# Designing a nanobody against a Bradyrhizobium tetratricopeptide repeat protein

The target was a tetratricopeptide repeat protein from Bradyrhizobium: MSPVDPQTFTALTEIGFALIELRRFDEAIIAAKKAQRVNPCYPGPYRCLASAFAHLGRDAEAREAAARMLEIDPAFTISAWIARSQLSKTAKLMIEGFRNAGLTE

The starting nanobody, numbered sequentially along its chain, was: DVQLVESGGGLVQAGGSLRLSCAASGFTVSDYHMYWGRQAPGKGREWVSFILGGEDESAYASSVKGRFTISRDNAKNTLYLQMNNLKPEDTALYYCAKLDIYGKSDYDSWGQGTQVTVSS

Folding the sequences together gives this model.
Amino acid sequence: MSPVDPQTFTALTEIGFALIELRRFDEAIIAAKKAQRVNPCYPGPYRCLASAFAHLGRDAEAREAAARMLEIDPAFTISAWIARSQLSKTAKLMIEGFRNAGLTE
Amino acid sequence: DVQLVESGGGLVQAGGSLRLSCAASGFTVSDYHMYWGRQAPGKGREWVSFILGGEDESAYASSVKGRFTISRDNAKNTLYLQMNNLKPEDTALYYCAKLDIYGKSDYDSWGQGTQVTVSS
């Protein structure tokens, strides 16, 4: 059993995105926060948090997560993220959450 | 004690198929999010597929979508990866992992891996 795998945070992040699409927002937040502890400099978990908090009506936390994500990835747009998404399912709720968190198209 | 033991790897020609197994002990596979990862020679680890705990929902990396299928057998407490239409770029050490989102540990549990070698 290895203590930390550098790729673990990508798996947790993708699971977080899938959980959002299932409307399991609280669990998505837990997964994203675990990914942040593994690699706090990766933008994916902050995207997950922004969308999940927005869906829960936790607007201040959603905007804070979005701001932290933009500090890491200032060129982020929703359309660029869509083009790179690896999930096979529609990212409908992720995108809705991004918009509600104030991220640009 | 959590233990994951992968098996089913081997040498296969391009276009062939293999089924990997991940026998779990110390926990119930269906209660946890589980994933397969792989590490090609001289490259970093990448995730391949995951299946959600308590659900039949799964996802795949784009490089394997349509060719690989993740599943589990709760009676045998075993996770599977069915790999079809194998390509030389699928050559890697394949490992399964248990995600413990709710636990206090910052670590995934994972096995030692099983080698898959795809010849052209």

All structures and changes in binding described here were computed, not measured.

The first variant was E55I/S58T, in the binder's CDR2. E55 had formed a salt bridge with target R24, while S58 had no steady contact. The pair was predicted to bind better and became the current lead. I55 only grazed target L22 and R24, and T58 stayed out of contact, so the salt bridge seemed dispensable, though the contacts did not explain the gain.

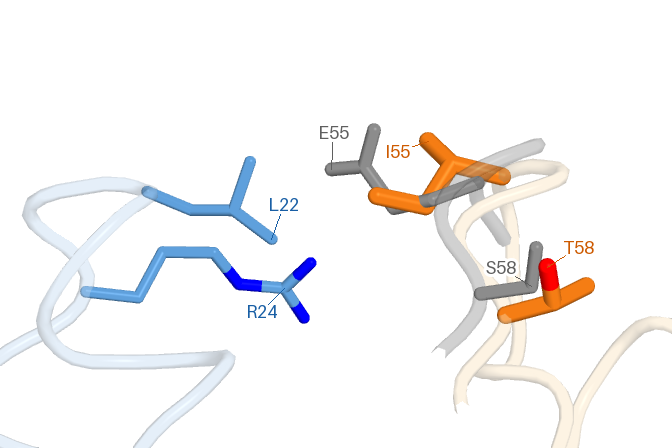
E55I/S58T near target L22 and R24, with old side chains in gray, new ones in orange and target residues in blue. These views use one predicted model apiece and draw its polar contacts as dashes; the text counts only contacts that most of the models share.

Y102E/D106L changed CDR3, where Y102 had rested on target I30 and D106 had brushed target K34. The modelled interface deteriorated sharply, and the binder could not be placed with confidence. Putting a charge beside nonpolar I30 was a plausible cause, although D106L may have contributed.

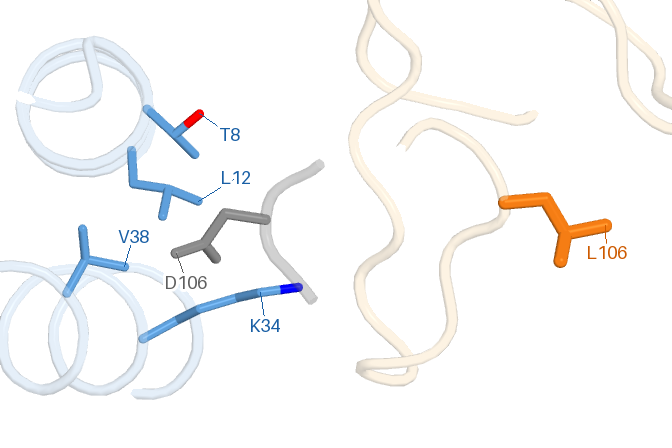
D106L laid onto the earlier design's pose, with target T8, L12, K34 and V38.

Y35W/E57L replaced a CDR1 tyrosine lying against target A11 and a CDR2 glutamate lying against target L22. The variant was predicted to bind far worse and had no reliable pose. Tryptophan may have been too bulky for the space beside A11, but the edits were not tested apart.

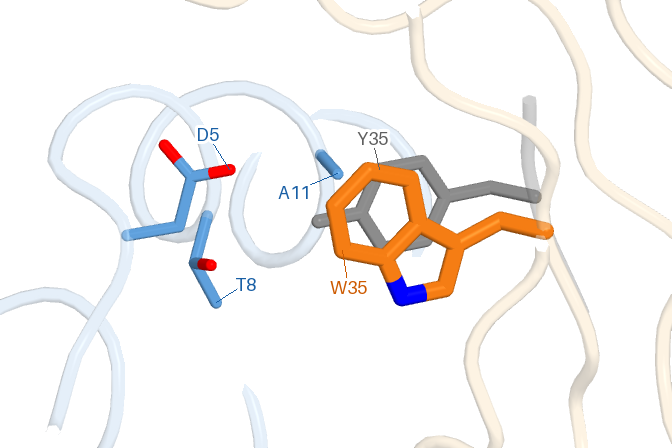
Y35W with target D5, T8 and A11.

G53W/G103Y put aromatic rings on two glycines that had lightly touched target R24 and K34, respectively. This was predicted to destabilize the complex. W53 made a backbone hydrogen bond to R24, but Y103 found no steady partner, and binder S105 lost its backbone hydrogen bond to K34. The added bulk may have shifted CDR3.

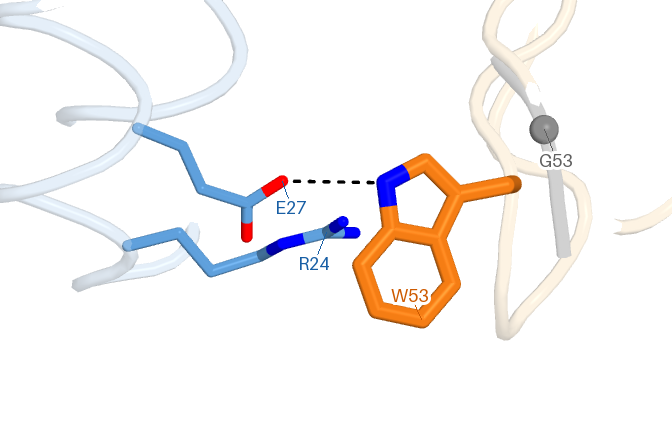
G53W with target R24 and E27.

In Y35Q/D106E, the outgoing tyrosine had packed against target A11, and the aspartate had just reached target K34. Predicted binding was worse. Q35 only skimmed A11 and E106 only skimmed target T8 and V38, though binder I101 gained contact with target L12. A polar amide may have been a poor match for alanine's methyl group.

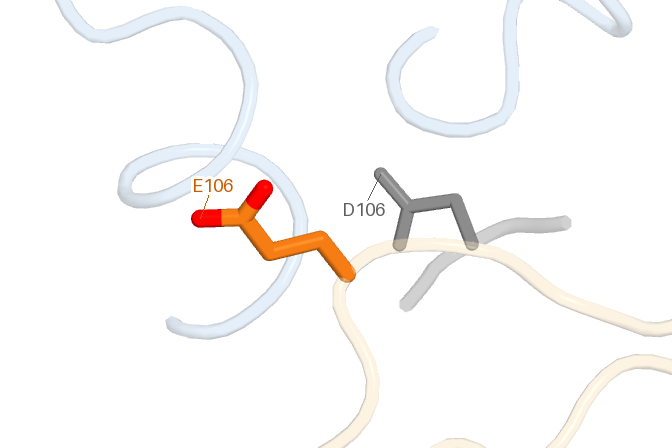
D106E, with the old binder laid onto the new pose.

L52F/I55L exchanged hydrophobic residues in CDR2, where L52 had sat against target I15 and I55 had grazed target L22 and R24. The edits were predicted to destabilize the complex severely, leaving no trustworthy pose. Both kept the surface nonpolar, which suggested a problem of shape, perhaps a ring crowding I15.

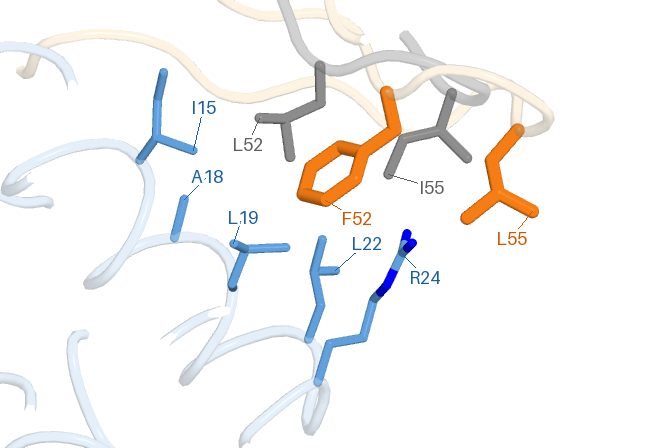
L52F/I55L with target I15, A18, L19, L22 and R24.

E57Y, a single edit, replaced the glutamate resting on target L22. The modelled interface improved, and the edit joined the current lead. Y57 covered target A18 as well as L22, and its ring probably suited that nonpolar helical patch better than a carboxylate had. Elsewhere, binder D108 gained contact with target T8, while binder W47 lost contact with target A11.

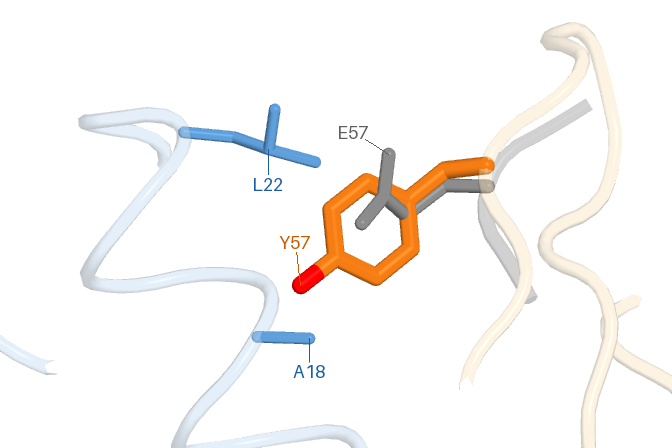
E57Y with target A18 and L22.

S105Q/D108T altered a serine with a backbone hydrogen bond to target K34 and an aspartate touching target T8. Predicted binding was about the same, so neither edit was kept. Q105 preserved the backbone bond, and T108 added a hydrogen bond to T8. Binder D106 and W110 gained packing against target K34 and P3, respectively, while binder I101 lost contact with target E27. The changes may have roughly cancelled.

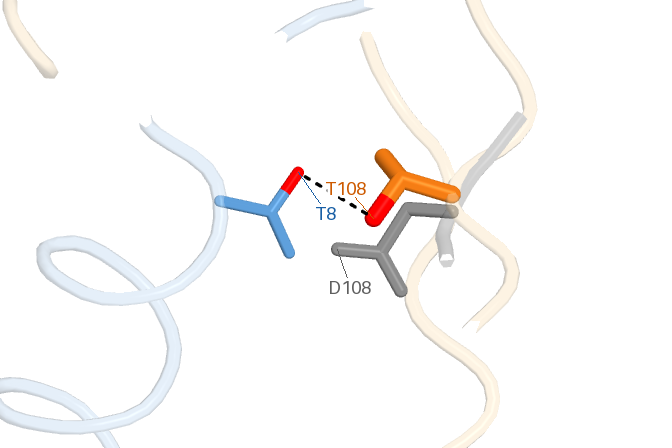
D108T with target T8.

I55S/S105D edited the isoleucine at the edge of target R24 and, again, the serine bonded to target K34. The variant was predicted to bind worse. Both contacts survived, but binder Y102 no longer packed against target E27. That loss may have mattered, since contacts at the edited positions offered no explanation.

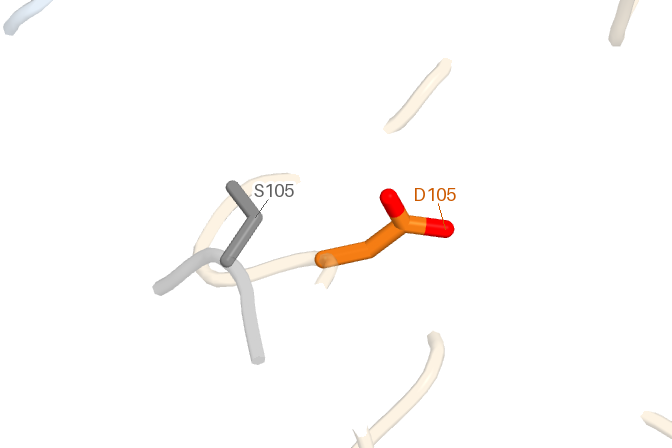
The binder's S105D edit in close-up.

F50L/Y57R removed two CDR2 rings: F50 had spanned target E14, I15 and A18, and Y57 had covered target A18 and L22. The modelled interface deteriorated badly, with no dependable placement of the binder. A smaller side chain and a charged one probably left this largely nonpolar stretch of helix poorly covered.

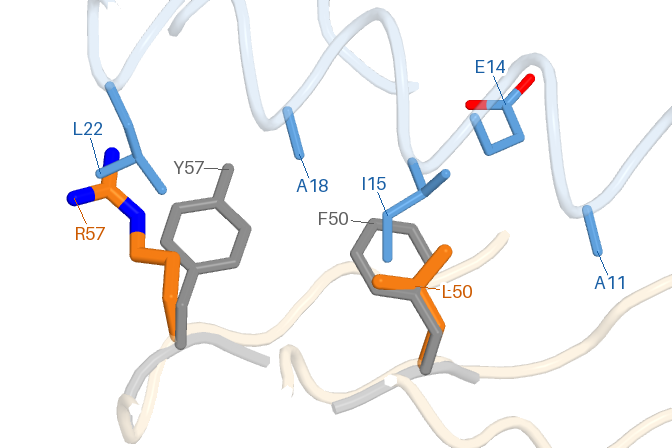
F50L/Y57R with target A11, E14, I15, A18 and L22.

G103Q added a side chain to a glycine that, in the current lead, made a backbone hydrogen bond to target K34. Predicted stability was essentially unchanged, and the edit was set aside. Q103 made backbone hydrogen bonds to target K34 and R37, but losses elsewhere may have offset the gain: binder S105 lost its bond to K34, and binder Y102 and D108 stopped packing against target E27 and T8.

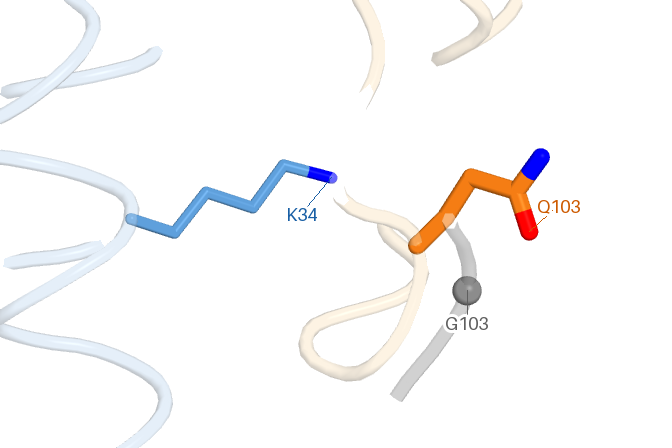
G103Q with target K34.

Y102I replaced a tyrosine that hydrogen-bonded to target E27 and lay against both E27 and target I30. This edit alone was predicted to make binding far worse, and no convincing pose emerged. Hydrophobicity was apparently not enough here, as isoleucine lacks tyrosine's reach, flat ring and hydroxyl.

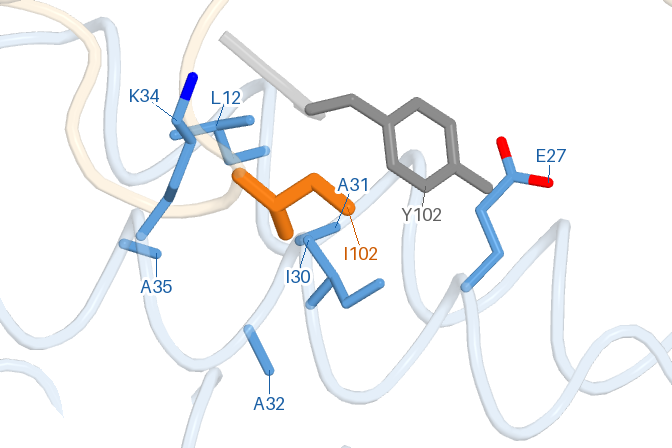
Y102I laid onto the earlier design's pose, with target residues including E27, I30, A31 and K34.

Y35L/G103S changed the tyrosine against target A11 and the glycine bonded to target K34. The pair was predicted to stabilize the complex and was carried into the current lead. L35 made only light contact with A11, and S103 formed a backbone hydrogen bond to target R37. Binder framework residues R45 and W47 gained packing against target D5 and A11, while binder Y102 and D108 lost theirs against target E27 and T8. A smaller, nonpolar residue at 35 may have let the framework settle closer, though either edit could have been responsible.

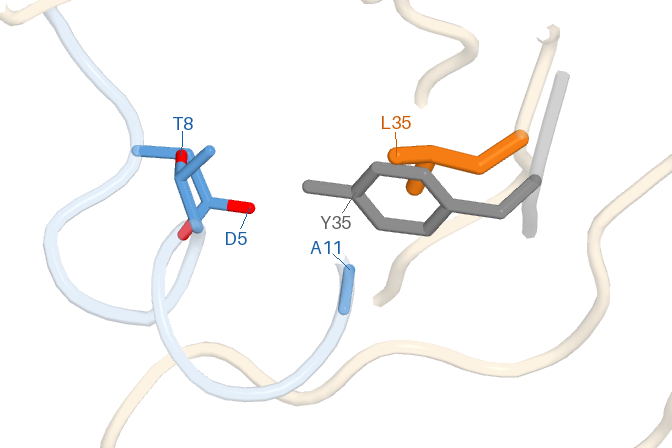
Y35L with target D5, T8 and A11.

F50L/I101T shrank two side chains, with F50 having covered target E14, I15 and A18, and I101 target E27, I30 and A31. The result was predicted to bind far worse. L50 retained only I15, T101 retained only A31, and binder W47 lost contact with target T10. Thinner packing on both helical patches was the likely cause.

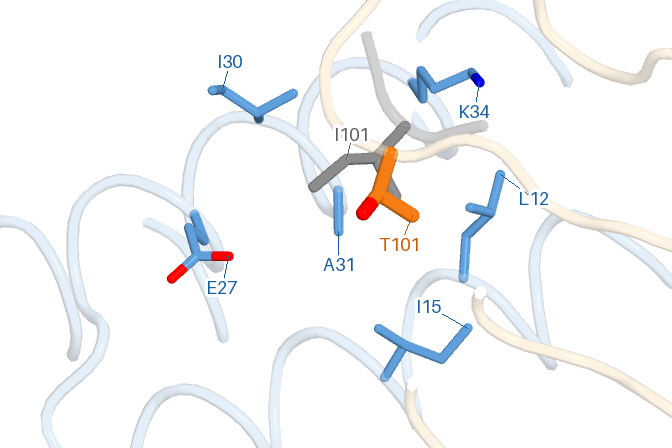
I101T with target L12, I15, E27, I30, A31 and K34.

D100E lengthened a CDR3 residue that made a backbone hydrogen bond to target K34. The modelled interface held about level, and the current lead stayed as it was. E100 kept the bond, while packing against target E27 passed from binder I101 to Y102. With the charge preserved, a backbone contact probably depended little on side-chain length.

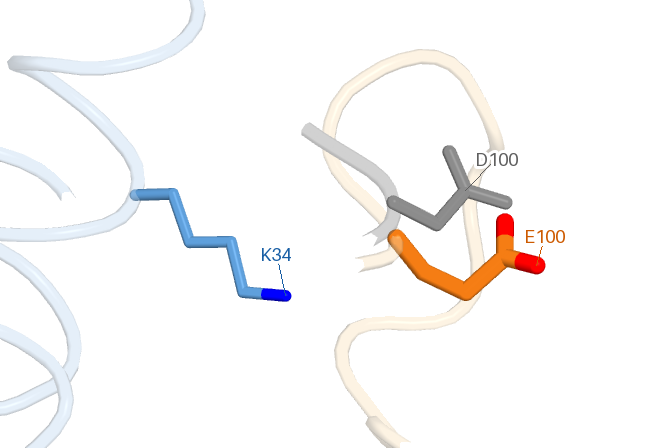
D100E with target K34.

G53L/Y57F enlarged the glycine that brushed target R24 and removed the hydroxyl from the tyrosine on target A18 and L22. It was predicted to destabilize the complex greatly. Both new residues kept the same contacts, which left the result unexplained. The loop may have needed glycine's flexibility, consistent with the earlier variant containing G53W, or the hydroxyl may have mattered.

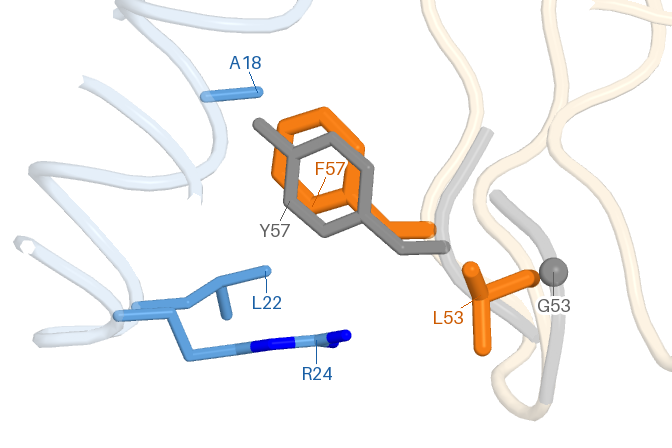
G53L/Y57F with target A18, L22 and R24.

The best design overall was Y35L/E55I/E57Y/S58T/G103S. It was predicted to bind far better than the start, with moderate confidence in the modelled interface.

Its sequence was: DVQLVESGGGLVQAGGSLRLSCAASGFTVSDYHMLWGRQAPGKGREWVSFILGGIDYTAYASSVKGRFTISRDNAKNTLYLQMNNLKPEDTALYYCAKLDIYSKSDYDSWGQGTQVTVSS

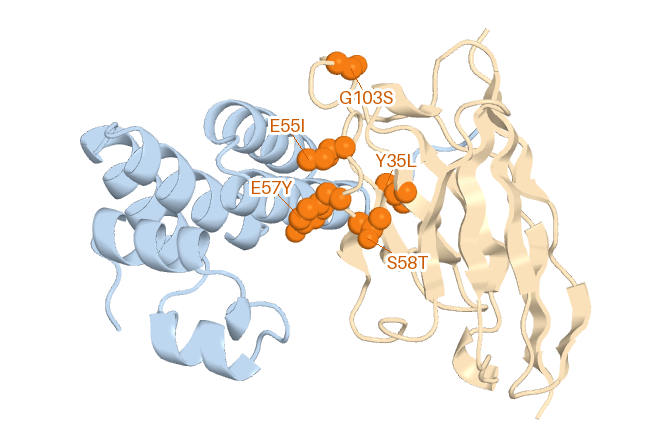
The final complex, with the target in pale blue, the binder in pale orange and side chains that differ from the start as orange spheres.

Against this target, the predictions favored broad aromatic and nonpolar coverage of two helical patches. Binder F50, L52 and Y57 covered the one formed by target I15, A18 and L22, and tyrosine at 57 was the only improvement traced to a single edit. Binder I101 and Y102 covered the patch around target E27, I30 and A31, where tyrosine at 102 was strongly preferred to isoleucine.

Around those patches, the favored design met target K34 and R37 with backbone hydrogen bonds from binder D100 and S103 and salt bridges from the acidic D108 and D106. It also laid framework R45 and W47 along the target from D5 to E14, alongside a modest leucine at binder position 35. The predictions argued against shrinking binder F50 and I101, placing charge at 102, or adding bulk at 35, 52 and 53, although each of those warnings came from paired edits. Extra hydrogen bonds did not reliably improve predicted binding when other contacts were lost along the way.